Q: What is the target, and where does the binder sit on it?

A: It is a bacterial T/G mismatch-specific endonuclease, a DNA repair enzyme. The site combines a cluster of aromatic side chains with lysine-rich loops, and an 84-residue minibinder meets it mainly through its second and third helices. Every structure and every effect on binding here is a computational prediction, not a measurement.

Q: The target sequence is: MSRIKSRDTKPEIRLRSLLHNLGYRFRLHRKDLPGNPDIVLPKYRKIIFVHGCFWHRHEGCKMAYKVKSNIEKWERKFSQNIRRDKTNKEKLIELGWDVHVIWECETKNDEILLRIINKIFQN

The starting binder, our first reference, is: GLRSLVEGLEIESVEYVFENVDPEDLEDPYVEQEAMEEFFERFVELMEENGYDPDDEEVQAEFEAFMDAYLDAVEERAEERRRQ

Backbone model:
Amino acid sequence: MSRIKSRDTKPEIRLRSLLHNLGYRFRLHRKDLPGNPDIVLPKYRKIIFVHGCFWHRHEGCKMAYKVKSNIEKWERKFSQNIRRDKTNKEKLIELGWDVHVIWECETKNDEILLRIINKIFQN
Amino acid sequence: GLRSLVEGLEIESVEYVFENVDPEDLEDPYVEQEAMEEFFERFVELMEENGYDPDDEEVQAEFEAFMDAYLDAVEERAEERRRQ
């Protein structure tokens, strides 16, 4: 296991299954690239990150609620994550990648997820 | 109740990490990120399965307490290993 153990309904698994069924070829968890991208599609020069809404602060999402205890500690961690996300995306773009983010909440409905994938690949 | 569910999740989460994550990786920001994402998702599922509303302030306070306790346990384990 290259990550902390997860369930079969994990957002990354839902995305991988749909990409596979649509015929896309991809590599997983490239640690040699900035940000350890979840999904890398070399044929398309595309990278897809799957972001947890709480931890990566998905704007407008109820899962990214405002923390009320230990606020300074949590805001520091969120700021670090946001800064790291931005830096990694900039590095990947500089390396020639087309970088996309799919949020955890967007993976829970197959019709929504399919629509997002089609938009990413312009189908 | 709510506290029993959260205490169970906390224990399982701490043990899982200590059994499956190398000591040197406990402070890796990507390992921390993956753990936090997984535990938040698992917490929300557990609350919904048991009839609790994840938007409820009491439920959110329990999640925050759970995550604070988890982070403290991880830091304590990392400090102990550095002293060895």

What happens on changing binder Phe63 to Leu?

A: Phe63, in helix 3, rests against target Phe54. The swap is predicted to be neutral, so the reference stays. Leucine touches target Tyr65 instead, as does binder Glu64, perhaps offsetting the lost contact.

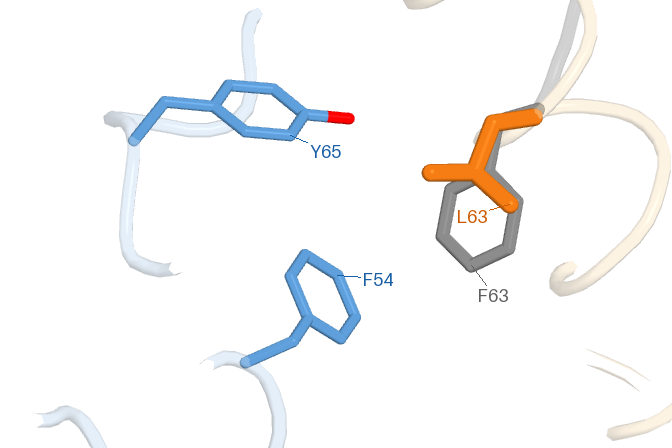
Phe63 to Leu near target Phe54 and Tyr65, with the old side chain gray, the new one orange and target residues blue. The close-ups each come from a single predicted structure, whose polar contacts are dashed; the text goes by what most predictions agree on, which may be fewer bonds.

Q: And Met36 to Arg?

A: This helix 2 methionine lies against target Trp55 and Trp74. The mutant is predicted to be deleterious and cannot be placed reliably on the target. A charged group probably sits poorly among those rings.

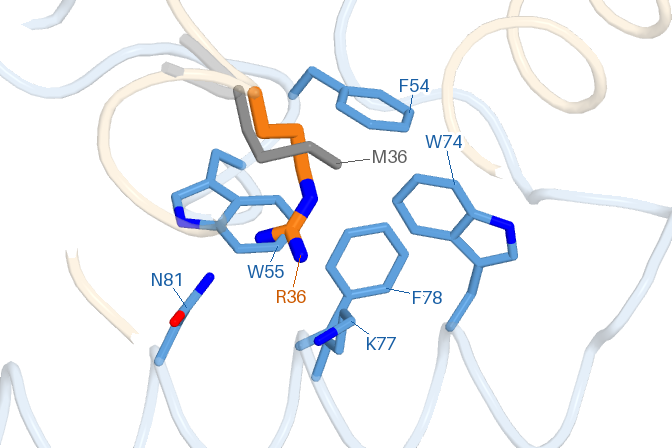
Met36 to Arg, overlaid on the reference pose, near target Trp55, Trp74 and Lys77.

Q: What about Val21 to Leu?

A: Val21 is a loop residue with no lasting target contact. The prediction is deleterious, and the binding mode becomes uncertain. The contacts do not explain why.

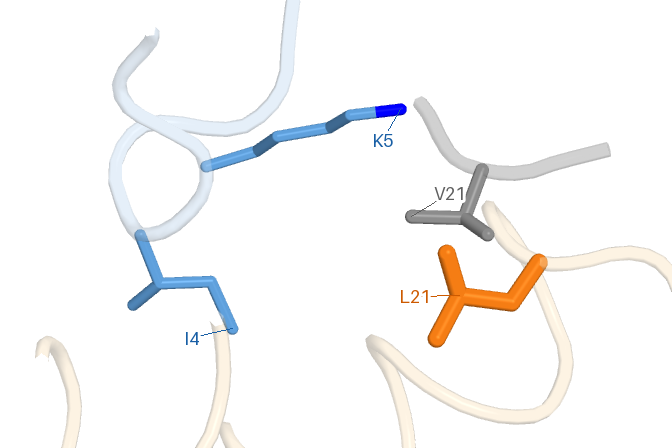
Val21 to Leu, shown with target Ile4 and Lys5.

Q: How does Tyr16 to Trp fare?

A: Tyr16, in helix 1, has no consistent contact in this reference. The swap comes out neutral and is not kept. Tryptophan finds no steady partner either. Elsewhere, binder Phe40 trades target Met63 for Trp55, and binder Gln33 loses its hydrogen bond to target His56.

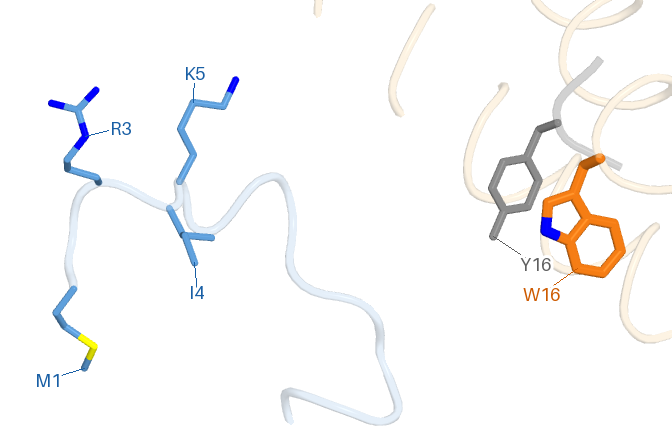
Tyr16 to Trp, shown with target Arg3, Ile4 and Lys5.

Q: And Glu45 to Ser?

A: Glu45, in helix 2, does not steadily engage the target. Serine is predicted to be neutral, leaving the reference unchanged. It also lacks a partner, so there is probably little to gain or lose.

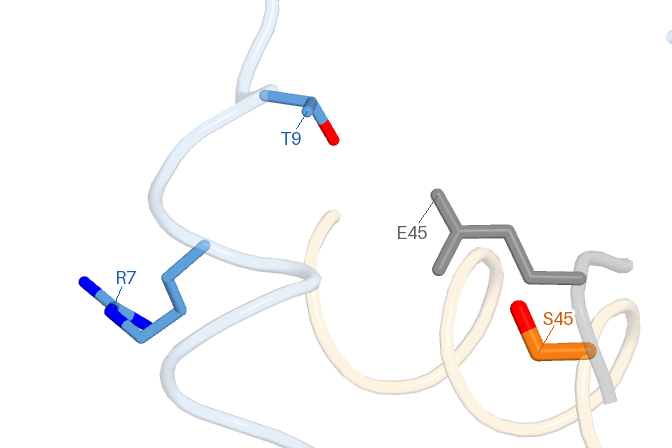
Glu45 to Ser, shown with target Arg7 and Thr9.

Q: What if Phe40 to Tyr comes with Glu64 to Trp?

A: Phe40, in helix 2, contacts target Phe54 and Met63. Glu64, in helix 3, touches target Val67 and hydrogen bonds to Tyr65, Ser69 and the backbone of Lys68 and Ser69. Together the swaps are predicted to be deleterious. No dependable pose emerges, and this mutant cannot assign the blame to either.

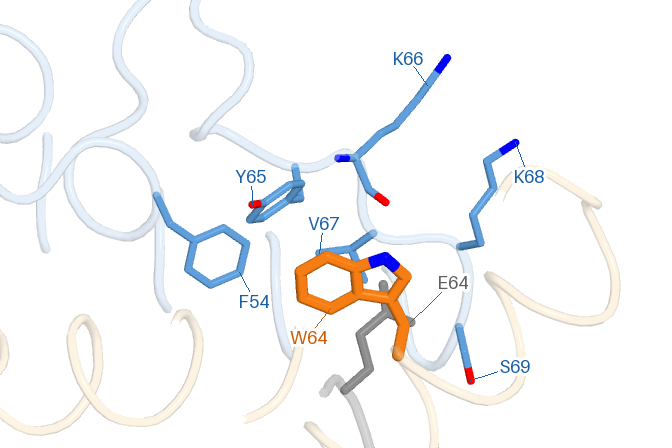
Glu64 to Trp beside target Phe54 and the loop from Tyr65 to Ser69.

Q: What about Tyr30 to Thr with Glu45 to Leu?

A: Tyr30, in helix 2, lies against target Gly35 and Arg84 and hydrogen bonds to Asn88, while Glu45 has no regular partner. The pair is deleterious in the prediction, with the binder's placement unresolved. Losing tyrosine's ring and reach is the likelier cause, since position 45 tolerates serine, but neither swap is isolated.

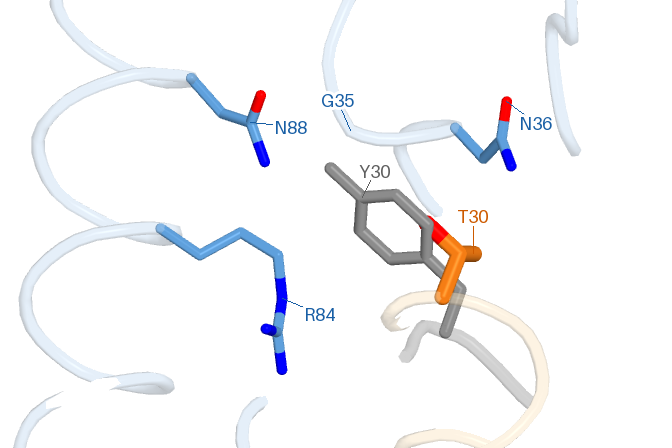
Tyr30 to Thr near target Gly35, Arg84 and Asn88.

Q: And Gln33 to Glu?

A: Gln33, in helix 2, sits against target Trp55 and His56, hydrogen bonding to the histidine. This swap is predicted to be beneficial, and the mutant becomes the reference. Glutamate keeps those contacts. Binder Glu32, Glu38 and Asp55 gain packing against target Trp55, Ile4 and Lys62 respectively, while binder Glu64 loses its bond to target Tyr65. The same shape with a negative charge may better suit His56 and nearby target Arg84.

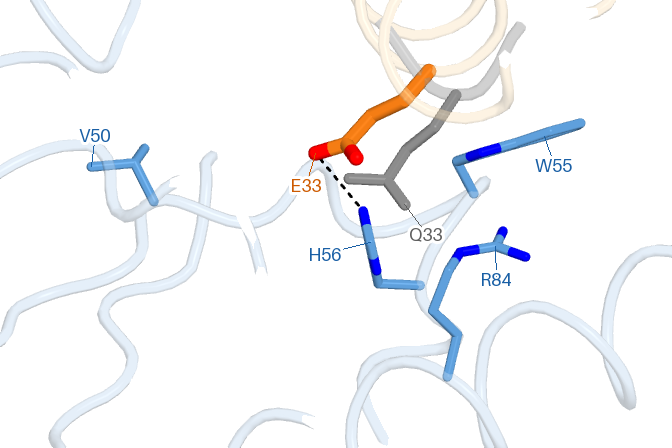
Gln33 to Glu near target Trp55, His56 and Arg84.

Q: What does Glu41 to Ser do?

A: Glu41, in helix 2, is close to another negative charge, target Glu104. The predicted effect is neutral, so glutamate stays. Serine removes that pairing but makes no steady contact, and binder Glu64 regains its bond to target Tyr65. Relieving the repulsion apparently matters little by itself.

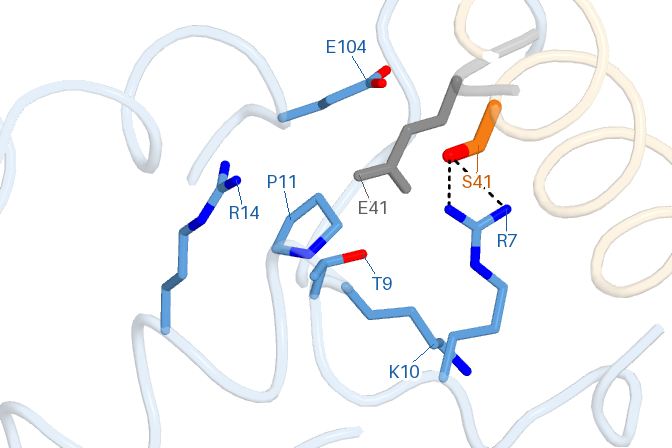
Glu41 to Ser, shown with target Lys10, Arg14 and Glu104.

Q: How about Glu32 to Tyr with Glu64 to Asp?

A: Glu32, in helix 2, touches target Trp55 and forms a salt bridge with Lys77. Glu64 holds the target loop from Val67 to Ser69. The combination is predicted to be deleterious. The binder shifts: Tyr32 has no stable contact, Asp64 turns to target Asn70, Lys73 and Trp74, and binder Glu33 loses its bond to target His56. Aspartate may be too short for the original loop contacts, though either swap could be responsible.

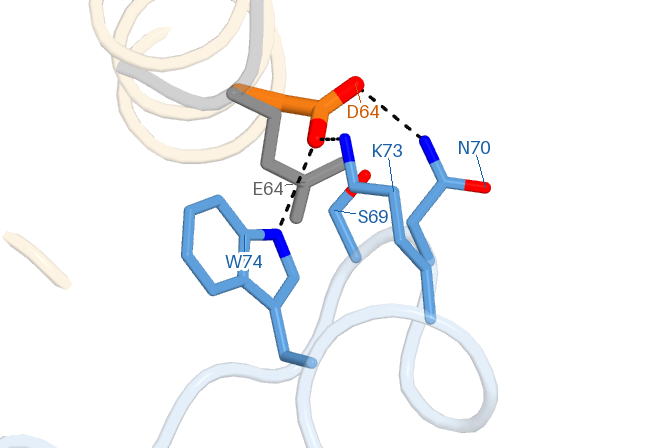
Glu64 to Asp, with the old binder overlaid on the new pose, near target Asn70, Lys73 and Trp74.

Q: And Glu33 to His?

A: Glu33 contacts target Trp55 and hydrogen bonds to His56. Histidine is predicted to be strongly deleterious, leaving no trustworthy pose. Its ring probably cannot reproduce the reach and bonding geometry that glutamine and glutamate share.

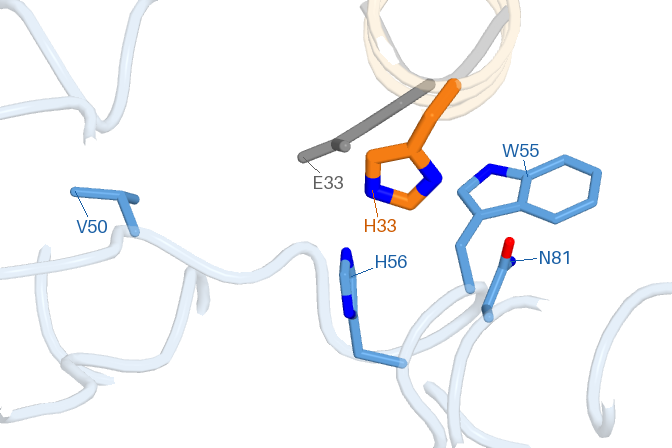
Glu33 to His near target Trp55, His56 and Asn81.

Q: What about Glu64 to Trp alone?

A: Glu64 touches target Val67 and hydrogen bonds to Ser69 and the loop backbone. The prediction is beneficial, so Trp64 joins Glu33 in the reference. The pose shifts, and the indole nestles among target Phe54, Trp74, Phe78 and Tyr65 through Lys68, hydrogen bonding to the Lys66 backbone. Binder Phe40 and Pro54 gain contacts with target Tyr65, although binder Glu37 and Asp72 lose their links to target His56 and Lys73 respectively. Filling an aromatic pocket plausibly outweighs the polar losses. That casts suspicion on Tyr40 in the earlier pair, though that mutant also lacks Glu33.

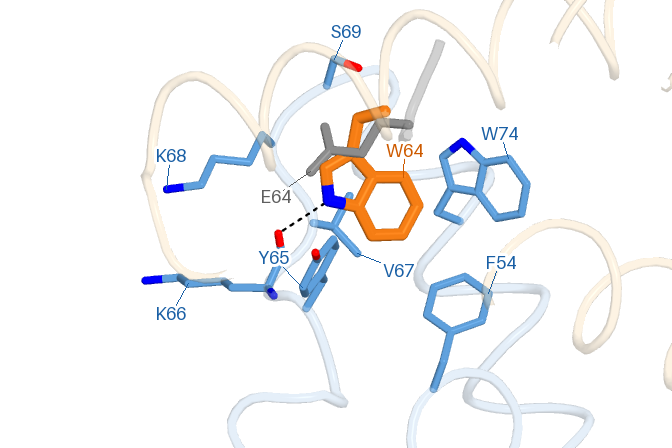
Glu64 to Trp beside target Phe54, Trp74 and the loop from Tyr65 to Ser69.

Q: How does Glu32 to Ile compare?

A: Glu32 still meets target Trp55 and Lys77. This mutant is predicted to be neutral and is not carried forward. Isoleucine keeps the Trp55 packing without the salt bridge, suggesting that the bridge is dispensable. Changes elsewhere, including binder Asp72 pairing again with target Lys73, may compensate.

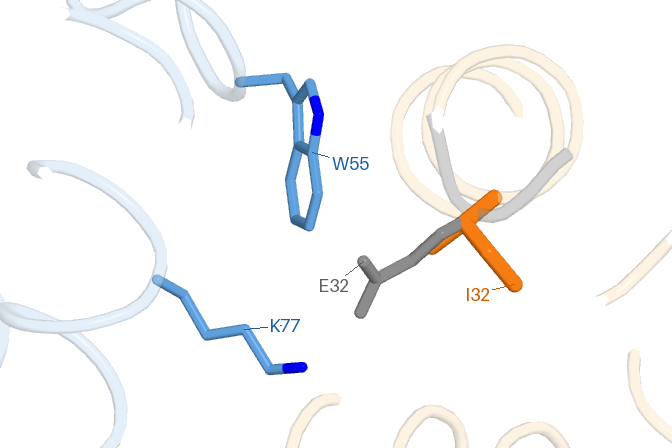
Glu32 to Ile near target Trp55 and Lys77.

Q: And Glu37 to Ile?

A: Glu37, in helix 2, lies against target Gly52 and Trp55 and hydrogen bonds to the Gly52 backbone. A deleterious effect is predicted. Isoleucine retains only the Gly52 packing, and binder Tyr30 and Glu75 lose contact with target Asn36 and Lys73 respectively. The position seems to need a polar tip that reaches the target backbone.

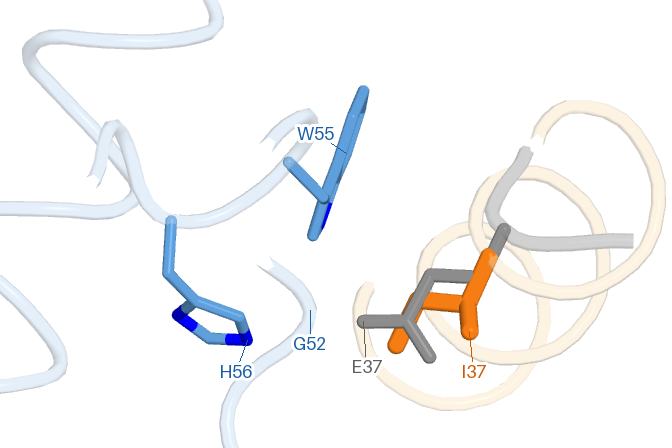
Glu37 to Ile near target Gly52, Trp55 and His56.

Q: What about Glu45 to His?

A: Glu45 still has no steady partner. The swap is neutral in the prediction, and the reference holds. Histidine makes no lasting contact either, consistent with a peripheral position, though binder Glu41 gains a salt bridge with target Lys10.

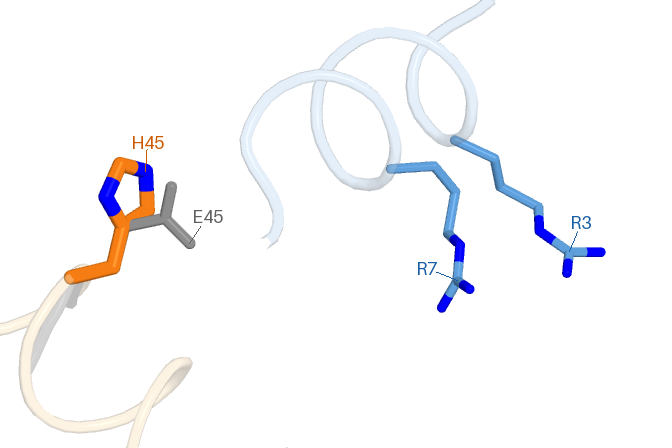
Glu45 to His, shown with target Arg3 and Arg7.

Q: What if Glu37 to Val is paired with Glu75 to His?

A: Glu37 contacts target Gly52 and Trp55, while Glu75, in helix 3, forms a salt bridge with target Lys73. The mutant is predicted to be deleterious. Valine touches only Trp55, His75 disengages, and binder Asp68 pairs with Lys73 instead. As with isoleucine, the missing backbone bond may matter, but the swap at 75 could contribute.

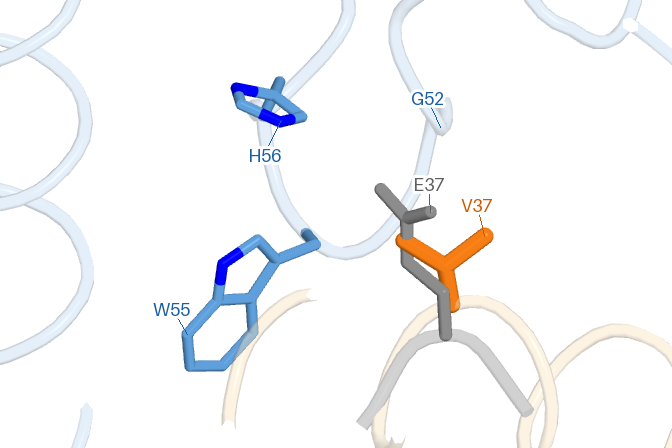
Glu37 to Val near target Gly52, Trp55 and His56.

Q: And Glu32 to Arg?

A: The glutamate rests on target Trp55 and pairs with Lys77. Arginine is predicted to be severely deleterious, and no convincing complex forms. Since isoleucine is tolerated, the likely problem is a long, positive side chain beside Lys77, more than the lost salt bridge.

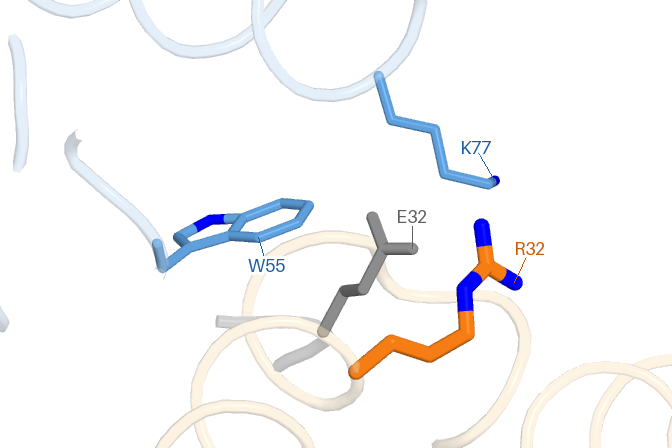
Glu32 to Arg near target Trp55 and Lys77.

Q: How about Glu57 to Tyr with Phe63 to Gln?

A: Both are in helix 3, where Glu57 only grazes target Lys68 and Phe63 lies against target Phe54 and Tyr65. The prediction is strongly deleterious, with no reliable placement. Leucine's earlier tolerance suggests that position 63 needs a hydrophobic side chain, which glutamine is not, but Tyr57 may share the blame.

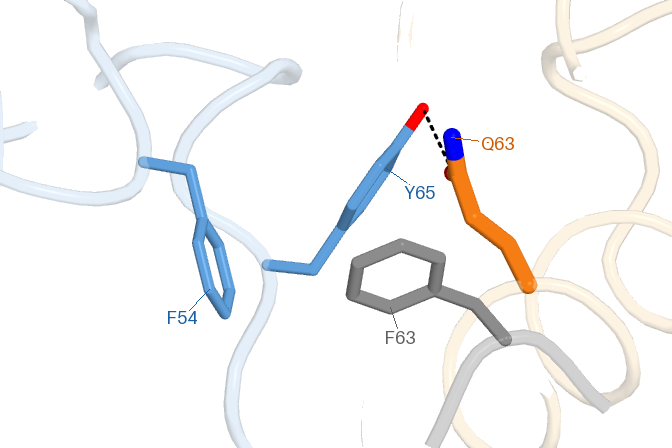
Phe63 to Gln near target Phe54 and Tyr65.

Q: And Glu41 to His with Leu71 to Tyr?

A: Glu41 has no steady contact in this reference, and Leu71, in helix 3, touches target Lys73, Trp74 and Lys77. The pair is predicted to be beneficial and enters the reference. His41 packs against and hydrogen bonds to target Glu104, while Tyr71 rests on target Trp74. Binder Glu37 moves its backbone bond from target Gly52 to Trp55, and binder Glu75 loses its salt bridge. A partner for Glu104, aromatic packing on Trp74, or both could explain the gain.

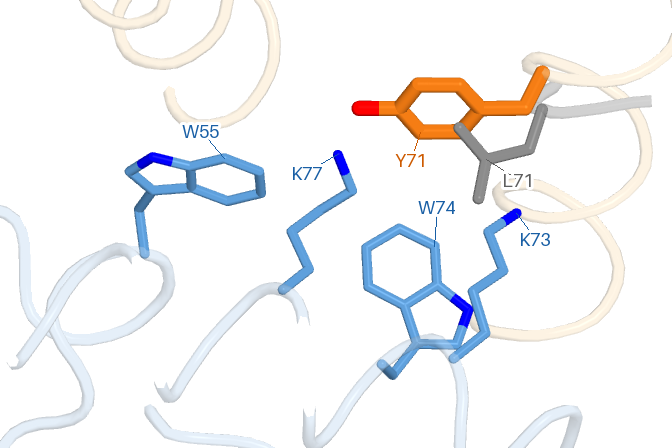
Leu71 to Tyr near target Lys73, Trp74 and Lys77.

Q: Which design is best overall?

A: The one carrying Gln33 to Glu, Glu41 to His, Glu64 to Trp and Leu71 to Tyr. Together these are predicted to be strongly beneficial relative to the start, and the interface is modelled with confidence.

Its sequence is: GLRSLVEGLEIESVEYVFENVDPEDLEDPYVEEEAMEEFFHRFVELMEENGYDPDDEEVQAEFWAFMDAYYDAVEERAEERRRQ

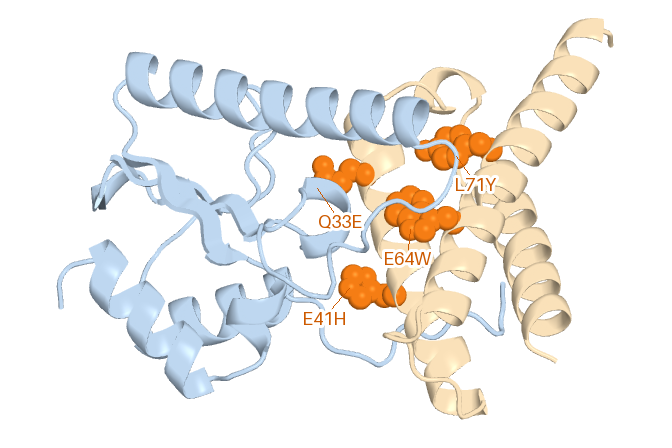
The whole final complex, with the target pale blue, the binder pale orange and side chains that differ from the start as orange spheres.

Q: So what does this target want from a binder?

A: The predictions favor hydrophobic cover for target Phe54, Trp55, Tyr65 and Trp74. On the binder, that means tryptophan in the pocket at 64, supported by Met36, Phe40 and a nonpolar residue at 63. Around this core they favor well-placed hydrogen bonds: glutamate at 33 for target His56, glutamate at 37 for the target backbone, and probably tyrosine at 30 for target Asn88. Binder His41 and Tyr71 are favored as a pair.

They disfavor arginine at binder positions 32 and 36, histidine at 33, branched nonpolar residues at 37 and, for unclear reasons, leucine at 21. Threonine at 30, tyrosine at 40 and glutamine at 63 are suspect, though only from double mutants. Positions 16 and 45 appear more permissive, and 32 accepts either glutamate or isoleucine against target Trp55.